Q: The target is a PemK-like protein from Methanoregulaceae: MSRYRKGDVILARIRISERGMAKIRPAVVIATLGEDLLLYPISHTPSWDQASVPLSLNDFIEGGLDILDDSHILTGQAVKISMSEVLGKKGRLSGPAMEILPTLTGP

The starting binder is a nanobody, numbered sequentially along its chain: EVQLVESGGGLVQPGRSLTLSCAASGFLFRSYVSGWYRQAPGKQRELVAAIFSEGTFYADSVKGRFTISRDNAKNSIYLQMNSLRPEDTALYYCAAYDLRTSLDYWGQGTQVTVSS

Modelled complex:
């Protein structure tokens, strides 16, 4: 049973490297997939070989606004996680903010 | 410059309670995602509880027994641990995560031992 929907910004445990411990990171929910979520991570430092979209406080319509600043949505790094890795909801992006994200045309 | 100092660990009998404290300097907890991790001998470190402006999180193994709280005036977080079990025995770490810089900060840990 999913408590999260496309456009929500959540905190979750997300592994950033194959050798590292999963870290708590904000992420945008792109889709719900049964007991799993498809996410774009949010980072202050975008990767140079990965697509990203700037994220500002004006892109939120709910919550989370006072701790996110100069961030990027890492649209080249979609990840799938189990609901059990989610700590909670930070906020929600506006319709316009979601519209400028690349359309996922996954296999 | 940034420091997290845990206290309140110790040896307790099963079924008893402990309160862990963590005081921060160099940053304000209210602006961070913060919480408690634990690591038992031979096991991986696991997130126990976290607190952030929109809510709290608890691992399933501690729900209903542990409560995280934050005192912004003292710049501290707490973990109230009730109904302690031998499997709660671990080194408990205070941690804070800066969502802006992606940096995390860790204390040195405080030992909790639950044994009869």
């Amino acid at each position: 049973m999913s408590r999260y929907r496309k456009g929500d910004v959540i905190l979750a445990r997300i592994r950033i490297s194959e050798r590292g411990m999963a870290k708590i990171r904000p992420a945008v929910v792109i889709a719900t997939l049964g007991e799993d979520l498809l996410l774009y991570p949010i980072s202050h430092t975008p990767s140079w070989d990965q697509a990203s979209v700037p994220l500002s406080l004006n892109d939120f319509i709910e919550g989370g606004l006072d701790i996110l600043d100069d961030s990027h949505i890492l649209t080249g790094q979609a990840v799938k996680i189990s609901m059990s890795e989610v700590l909670g909801k930070k906020g929600r992006l506006s319709g316009p903010a979601m519209e400028i994200l690349p359309t996922l045309t996954g296999p | 410059e940034v420091q997290l100092v845990e206290s309140g660990g110790g040896l307790v009998q099963p079924g008893r309670s402990l309160t862990l404290s963590c005081a921060a300097s160099g940053f304000l907890f209210r602006s961070y995602v913060s919480g408690w991790y634990r690591q038992a001998p031979g096991k991986q470190r696991e997130l126990v509880a976290a607190i952030f402006s929109e809510g709290t999180f608890y691992a399933d193994s501690v729900k209903g027994r542990f409560t995280i709280s934050r005192d912004n005036a003292k710049n501290s977080i707490y973990l109230q641990m009730n109904s302690l079990r031998p499997e709660d025995t671990a080194l408990y770490y205070c941690a804070a995560y800066d969502l802006r810089t992606s940096l995390d900060y860790w204390g040195q840990g405080t030992q909790v031992t639950v044994s009869s």

A: Every structure and every change in binding discussed here is predicted, not measured.

Q: Would Glu54→Arg leave the nanobody binding the target any differently?

A: Yes, more weakly, by prediction. Glu54, in CDR2, forms a salt bridge with the target's Lys90, while the mutant has no reliable placement. Arginine would put a positive charge beside that lysine, so repulsion is a likely cause. The start remains the working design.

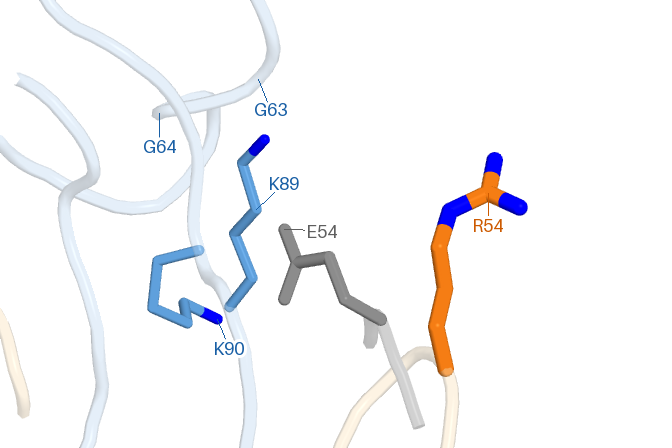
Glu54→Arg near target Lys89 and Lys90, with the old side chain gray, the new one orange and target residues blue. Dashes in these pictures mark polar contacts in a single prediction; some don't hold up in repeat predictions, and the text doesn't count them.

Q: Evaluate Phe57→Tyr/Arg100→Glu: better binder, worse binder, or equivalent?

A: A worse binder, as modelled, and it is set aside. Phe57 in CDR2 rests against target Leu87, and Arg100 in CDR3 makes a backbone hydrogen bond to target His44. The mutant's position is uncertain, so the added hydroxyl, the reversed charge or both could be responsible.

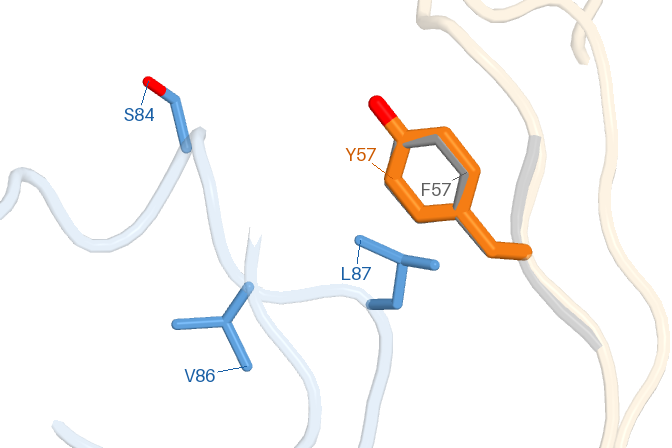
Phe57→Tyr laid onto the earlier design's pose, beside target Ser84, Val86 and Leu87.

Q: True or false: Phe52→Glu/Ser102→Glu changes binding very little.

A: False; predicted binding improves, and both substitutions enter the working design. In CDR3, Ser102 only grazes the target, whereas the longer Glu102 hydrogen-bonds to its Ser43, Thr45 and His44 backbone. In CDR2, Glu52 keeps the ring's contact with target Leu11, gives up Leu87 and Gly88, and sits near the like-charged Asp66. It also takes over the salt bridge to target Lys90 from the binder's Glu54. The new hydrogen bonds may outweigh the lost packing, but neither substitution is isolated.

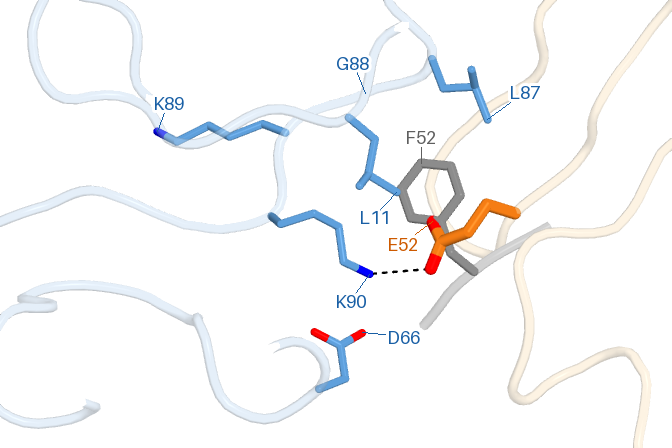
Phe52→Glu among target Leu11, Asp66, Leu87 and Lys90.

Q: Verdict on Leu99→Val?

A: Detrimental in the prediction, so leucine stays. This CDR3 residue lies against target Leu11 and Ile67. Valine meets target Pro26 instead, and the binder's Arg100 picks up target Leu68. The shorter side chain apparently cannot span the same hydrophobic patch.

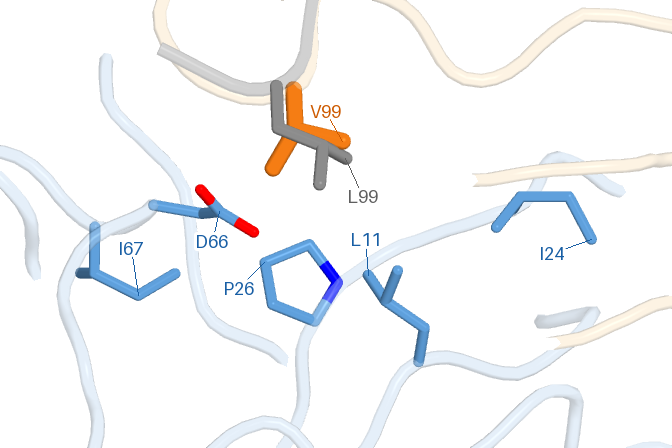
Leu99→Val with target Leu11, Pro26 and Ile67.

Q: Could Arg100→Thr/Glu102→Asp cost the binder some of its grip?

A: Yes, the modelled grip loosens, and neither is kept. Thr100 touches target Leu68 in place of arginine's contacts with Asp66 and Ile67. Asp102 still bonds to target Ser43 and His44 but misses Thr45, and the binder's Leu99 shifts from target Leu11 to Pro26. Shortening both side chains seems to seat CDR3 less well.

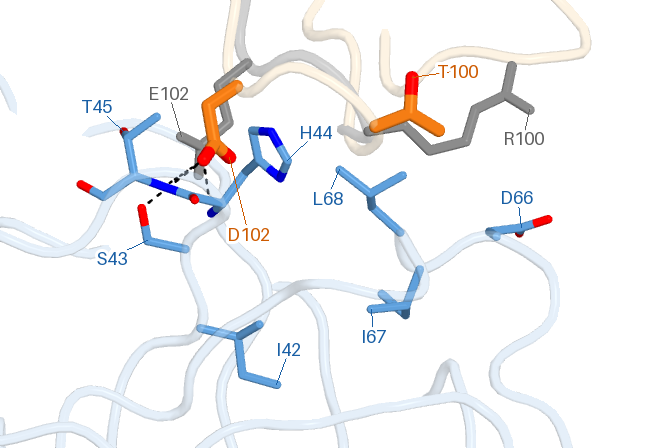
Arg100→Thr/Glu102→Asp with target Ser43 to Thr45 and Asp66 to Leu68.

Q: Would Gly55→Ala/Tyr97→Lys bind any differently from the working design?

A: Yes, it is predicted to bind far more weakly and is dropped. Gly55 in CDR2 skims target Leu87, and Tyr97 in CDR3 leans on target Lys23. No dependable pose emerges for the mutant. Lysine facing lysine could repel, and alanine could crowd the space that glycine leaves free.

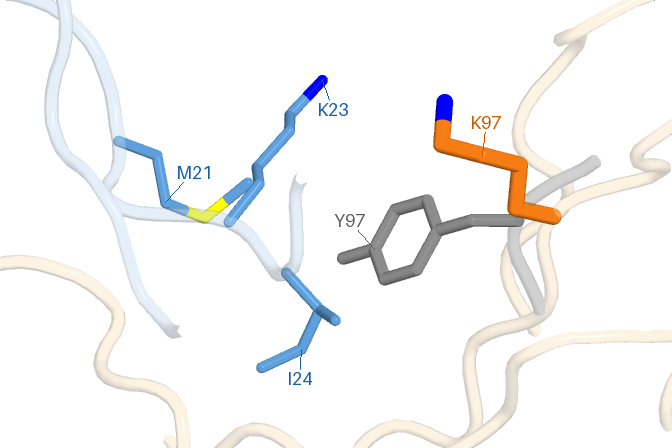
Tyr97→Lys laid onto the earlier design's pose, near target Met21, Lys23 and Ile24.

Q: Is Ala50→Tyr/Glu52→Tyr a better binder, a worse one, or equivalent?

A: A far worse one, as computed, so the working design stands. In CDR2, Ala50 fits against target Ile24 while Glu52 pairs with target Lys90. The mutant cannot be placed with any certainty. Two large rings may overfill this space, and the salt bridge would go too.

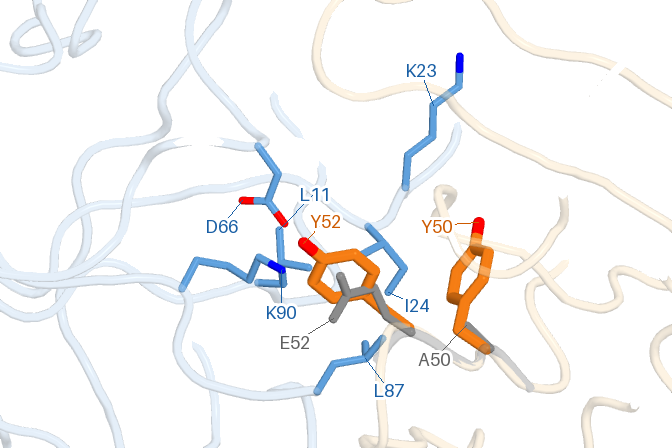
Ala50→Tyr/Glu52→Tyr superimposed on the earlier design's pose, with target Leu11, Ile24 and Lys90.

Q: True or false: Thr56→Trp/Phe57→Gln makes little difference to binding.

A: False; predicted binding deteriorates sharply, and both are discarded. Thr56 in CDR2 hardly meets the target, but Phe57 lies against its Arg13, Glu85 and Leu87. Polar glutamine may be a poor replacement for that broad ring, or tryptophan may be too bulky. The mutant gives no trustworthy pose to tell them apart.

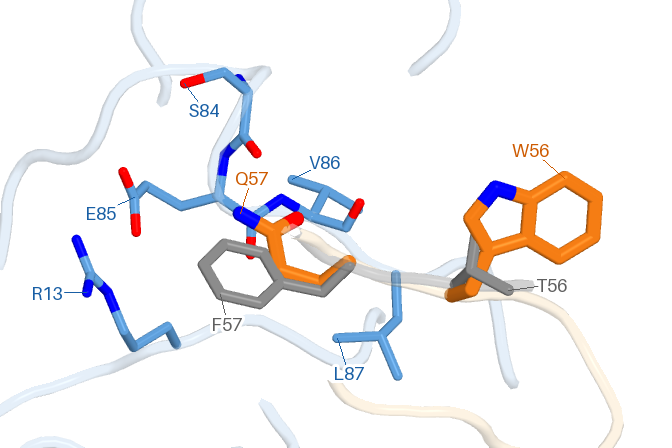
Thr56→Trp/Phe57→Gln laid onto the earlier design's pose, with target Arg13, Glu85 and Leu87.

Q: Verdict on Phe57→Ile/Thr101→Asn?

A: Strongly detrimental, by prediction, and not carried forward. Thr101 in CDR3 only brushes target His44, so suspicion falls on losing the well-packed Phe57. Hydrophobicity without a flat ring may not suffice there, though the paired substitution and an unsettled pose leave that open.

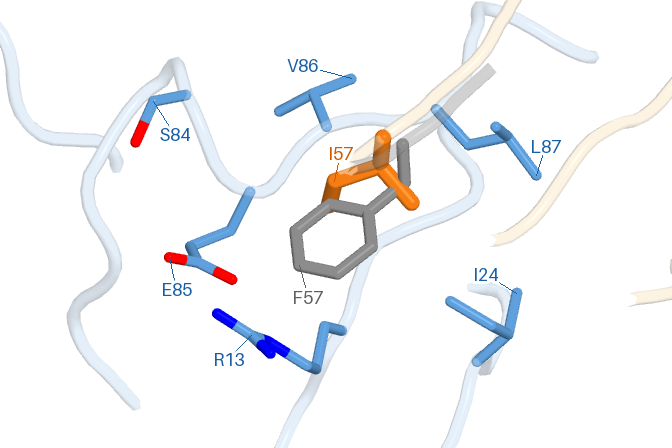
Phe57→Ile with target Arg13, Ile24, Glu85 and Leu87.

Q: Could Ser53→Asp/Glu102→Asp loosen the binder's grip?

A: No, the predicted grip tightens, and both join the working design. Ser53 in CDR2 scarcely reaches target Lys90, and Asp53 has no lasting contact. Asp102 keeps the hydrogen bonds to target Ser43, Thr45 and the His44 backbone, while the binder's Leu99 gains target Pro26. These contacts do not clearly explain the gain, although Asp53 might attract Lys90 from a distance.

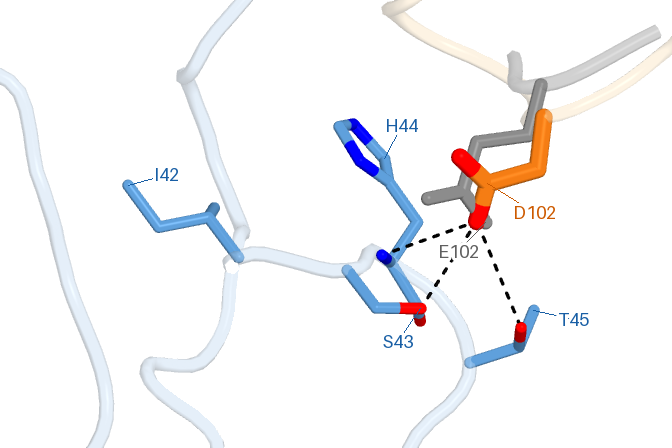
Glu102→Asp beside target Ser43, His44 and Thr45.

Q: Would Phe57→Gln/Arg100→Ser change how well the nanobody binds?

A: Yes, modelled binding is far weaker, so neither stays. Phe57 covers target Arg13, Ile24, Glu85 and Leu87. Arg100 lies along target Asp66 and Ile67 and makes a backbone hydrogen bond to His44. The mutant has no convincing placement, and its smaller polar side chains probably surrender packing in both loops.

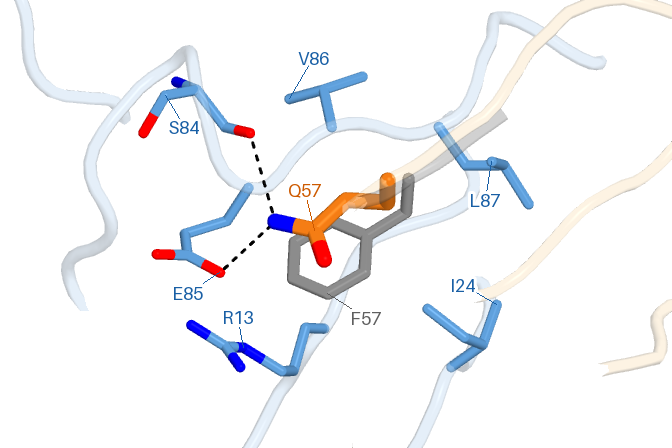
Phe57→Gln with target Arg13, Ile24, Glu85 and Leu87.

Q: Evaluate Val33→Leu/Tyr97→Ile: better, worse, or equivalent?

A: Far worse in the prediction, and the working design is unchanged. Val33 in CDR1 and Tyr97 meet neighboring residues of a target strand, Ile24 and Lys23 respectively. Both replacements are hydrophobic, yet the mutant finds no reliable pose, which suggests that shape matters along this strand.

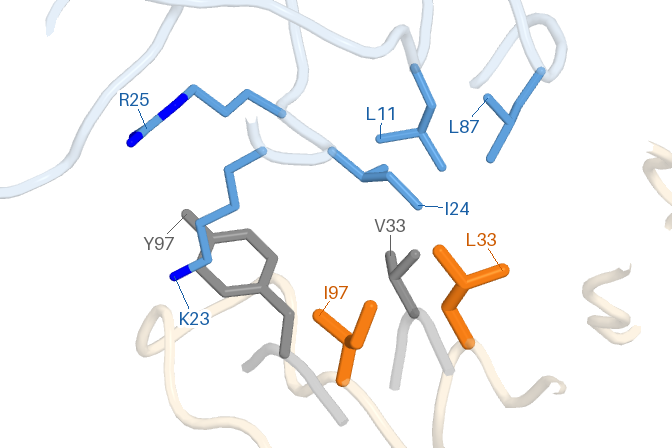
Val33→Leu/Tyr97→Ile with target Leu11, Lys23 and Ile24.

Q: True or false: Asp102→Glu changes binding very little.

A: False; computed binding improves, and Glu102 returns to the working design. It lacks aspartate's hydrogen bond to target Thr45 but adds packing against Ser43. Nearby, the binder's Thr101 gains a backbone hydrogen bond to target His44, Arg100 reaches target Leu68, and Leu99 leaves target Pro26. The extra methylene may let CDR3 settle better. This also points to Asp53 as the source of the gain from Ser53→Asp/Glu102→Asp.

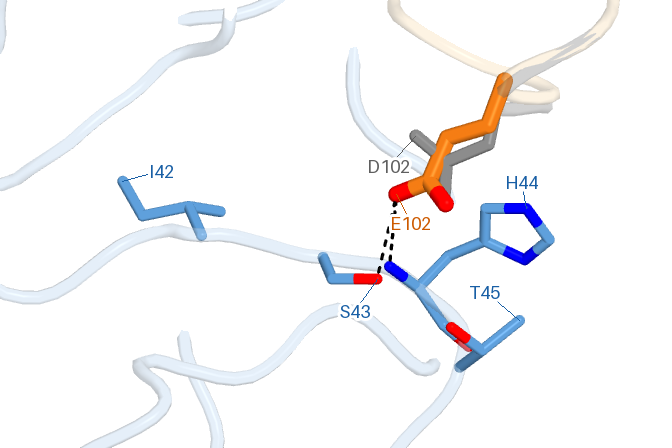
Asp102→Glu beside target Ser43, His44 and Thr45.

Q: Verdict on Gly55→Gln/Glu102→Asp?

A: Detrimental, as predicted, so neither is adopted. Gln55 reaches target Leu87 and Gly88, but the binder's Ala50 parts from target Ile24 and its Glu54 from target Lys90. Asp102 loses packing against target Ser43, amid other CDR3 gains and losses. Aspartate has already fared worse than glutamate here, so this mutant leaves glutamine's share unclear.

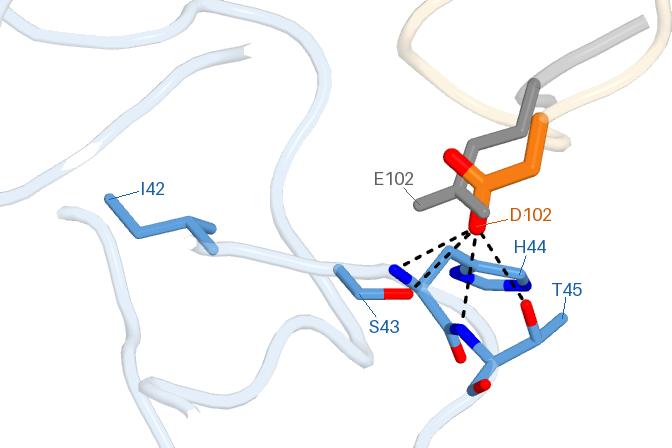
Glu102→Asp with target Ile42 to Thr45.

Q: Could Gly55→Gln alone cost the binder some grip?

A: Yes, the computed grip loosens, and the working design keeps glycine. Glutamine again meets target Leu87 and Gly88, and again the binder's Ala50 and Glu54 lose their contacts with target Ile24 and Lys90. In this setting, making room for the side chain seems to displace other parts of CDR2.

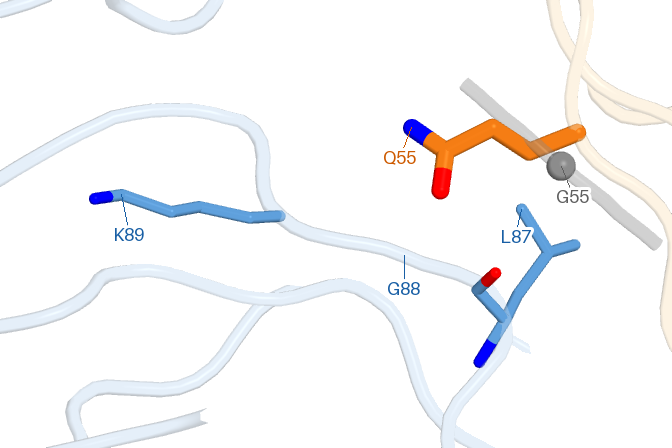
Gly55→Gln with target Leu87, Gly88 and Lys89.

Q: Would Glu54→Arg/Gly55→Leu bind any differently?

A: Yes, far more weakly in the model, and it is set aside. Leu55 lies against target Leu87 and Gly88, but Arg54 loses glutamate's contact with Lys90 and finds no stable partner. The binder's Glu52 also leaves target Leu87, and its Phe57 leaves target Ile24. Charge repulsion and a shifted loop may compound each other.

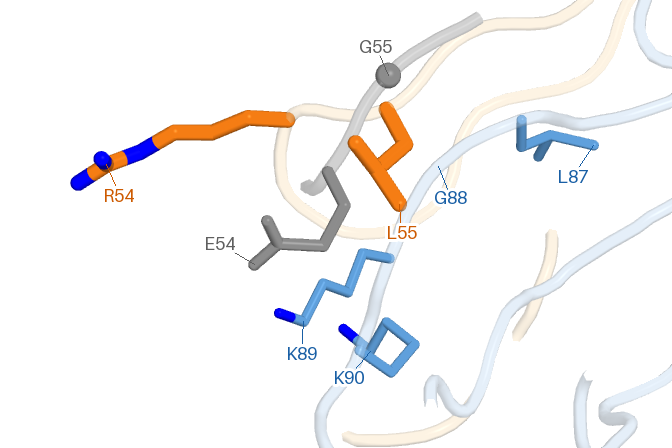
Glu54→Arg/Gly55→Leu along target Leu87 to Lys90.

Q: Evaluate Asp53→Leu/Tyr97→Trp: better binder, worse binder, or equivalent?

A: A worse binder by prediction, so it is not kept. Trp97 trades target Lys23 for packing and a backbone hydrogen bond at Ile24, and the binder's Tyr37 bonds to the backbone of target Ala22. However, the binder's Glu54 and Thr101 lose their links to target Lys90 and His44. Neither residue at position 53 makes a persistent contact, but removing a negative charge near Lys90 may contribute.

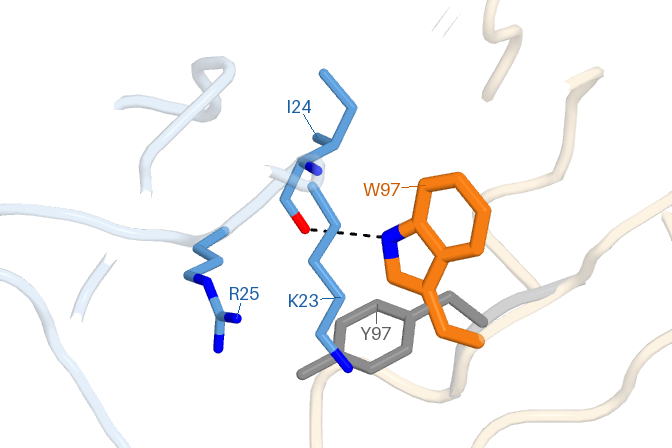
Tyr97→Trp with target Lys23, Ile24 and Arg25.

Q: True or false: Glu52→Phe/Gly55→Gln leaves binding much as it is.

A: False; predicted binding improves, and this becomes the working design. Phe52 gives up the salt bridge but keeps packing against target Leu11, Leu87 and Lys90, and adds Leu65. Gln55 meets target Leu87 and Gly88 and now hydrogen-bonds to Lys90. The binder's Arg30 gains a salt bridge to target Asp66, Ser31 touches target Ile67, and Leu47 makes a backbone hydrogen bond to target Arg13, while binder residues Glu54, Arg100 and Thr101 shed contacts. Since Gln55 is unfavorable alongside Glu52, the ring may seat CDR2 in a way that accommodates it.

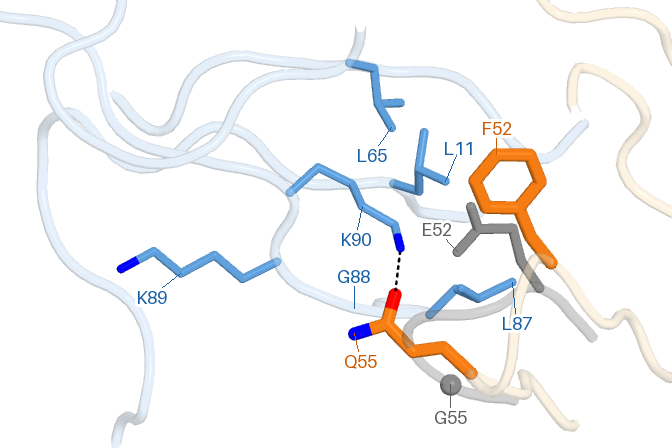
Glu52→Phe/Gly55→Gln with target Leu11, Leu65, Leu87, Gly88 and Lys90.

Q: Verdict on Arg30→Ser/Glu102→Gly?

A: Strongly detrimental, as modelled, and neither is kept. Ser30 in CDR1 loses the salt bridge to target Asp66, and Gly102 only grazes target His44, without glutamate's hydrogen bonds. The binder's contacts with target Ile67 through Ser31 and Leu65 through Phe52 also go, as does Leu47's bond to target Arg13. Removing both polar anchors probably loosens the wider interface.

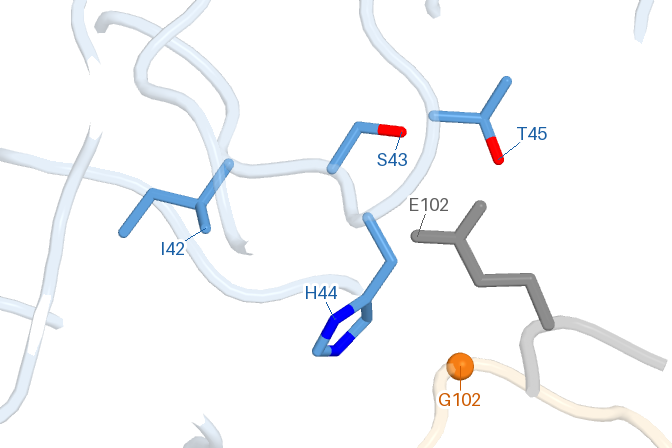
Glu102→Gly beside target Ser43, His44 and Thr45.

Q: Which design comes out best overall?

A: The one carrying Ser53→Asp/Gly55→Gln/Ser102→Glu relative to the start. It has a confidently modelled interface and is predicted to bind far better than the starting nanobody: EVQLVESGGGLVQPGRSLTLSCAASGFLFRSYVSGWYRQAPGKQRELVAAIFDEQTFYADSVKGRFTISRDNAKNSIYLQMNSLRPEDTALYYCAAYDLRTELDYWGQGTQVTVSS

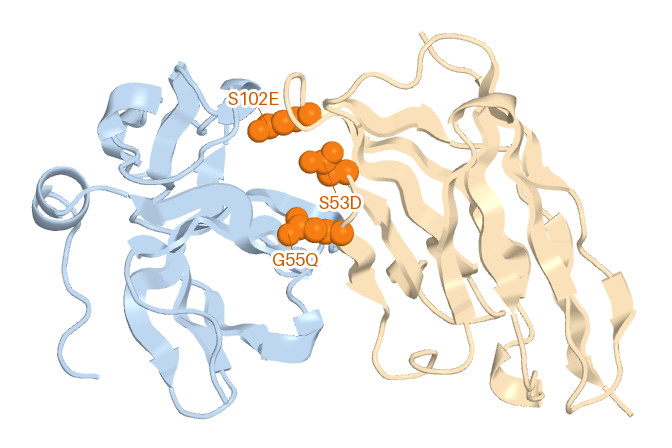
The whole final complex, with the target pale blue, the binder pale orange and the side chains that differ from the start as orange spheres.

Q: What does this target want from a binder?

A: The predictions favor closely fitted hydrophobic cover for the target's Leu11, Ile24, Ile67 and Leu87. The binder supplies it with phenylalanines at 52 and 57, leucine at 99, and the small Val33 and Ala50. Its Tyr97 rests on target Lys23, and framework residues Tyr37, Arg45 and Trp106 gather around target Met21.

Around that core, they favor complementary polar groups: glutamate at 102 for the target's Ser43 to Thr45, Arg30 for target Asp66, Asp104 for target Lys23, and Asp53, which pairs with target Lys90 in the final model. Gln55 is favored only in company with Phe52.

They argue against a positive charge at binder position 54 and against shortening Leu99 or Glu102. On the less direct evidence of paired substitutions, they also disfavor bulk at 50 and replacing Phe57, Tyr97 or Arg100. A new contact is not expected to help if making it pulls its neighbors off the target.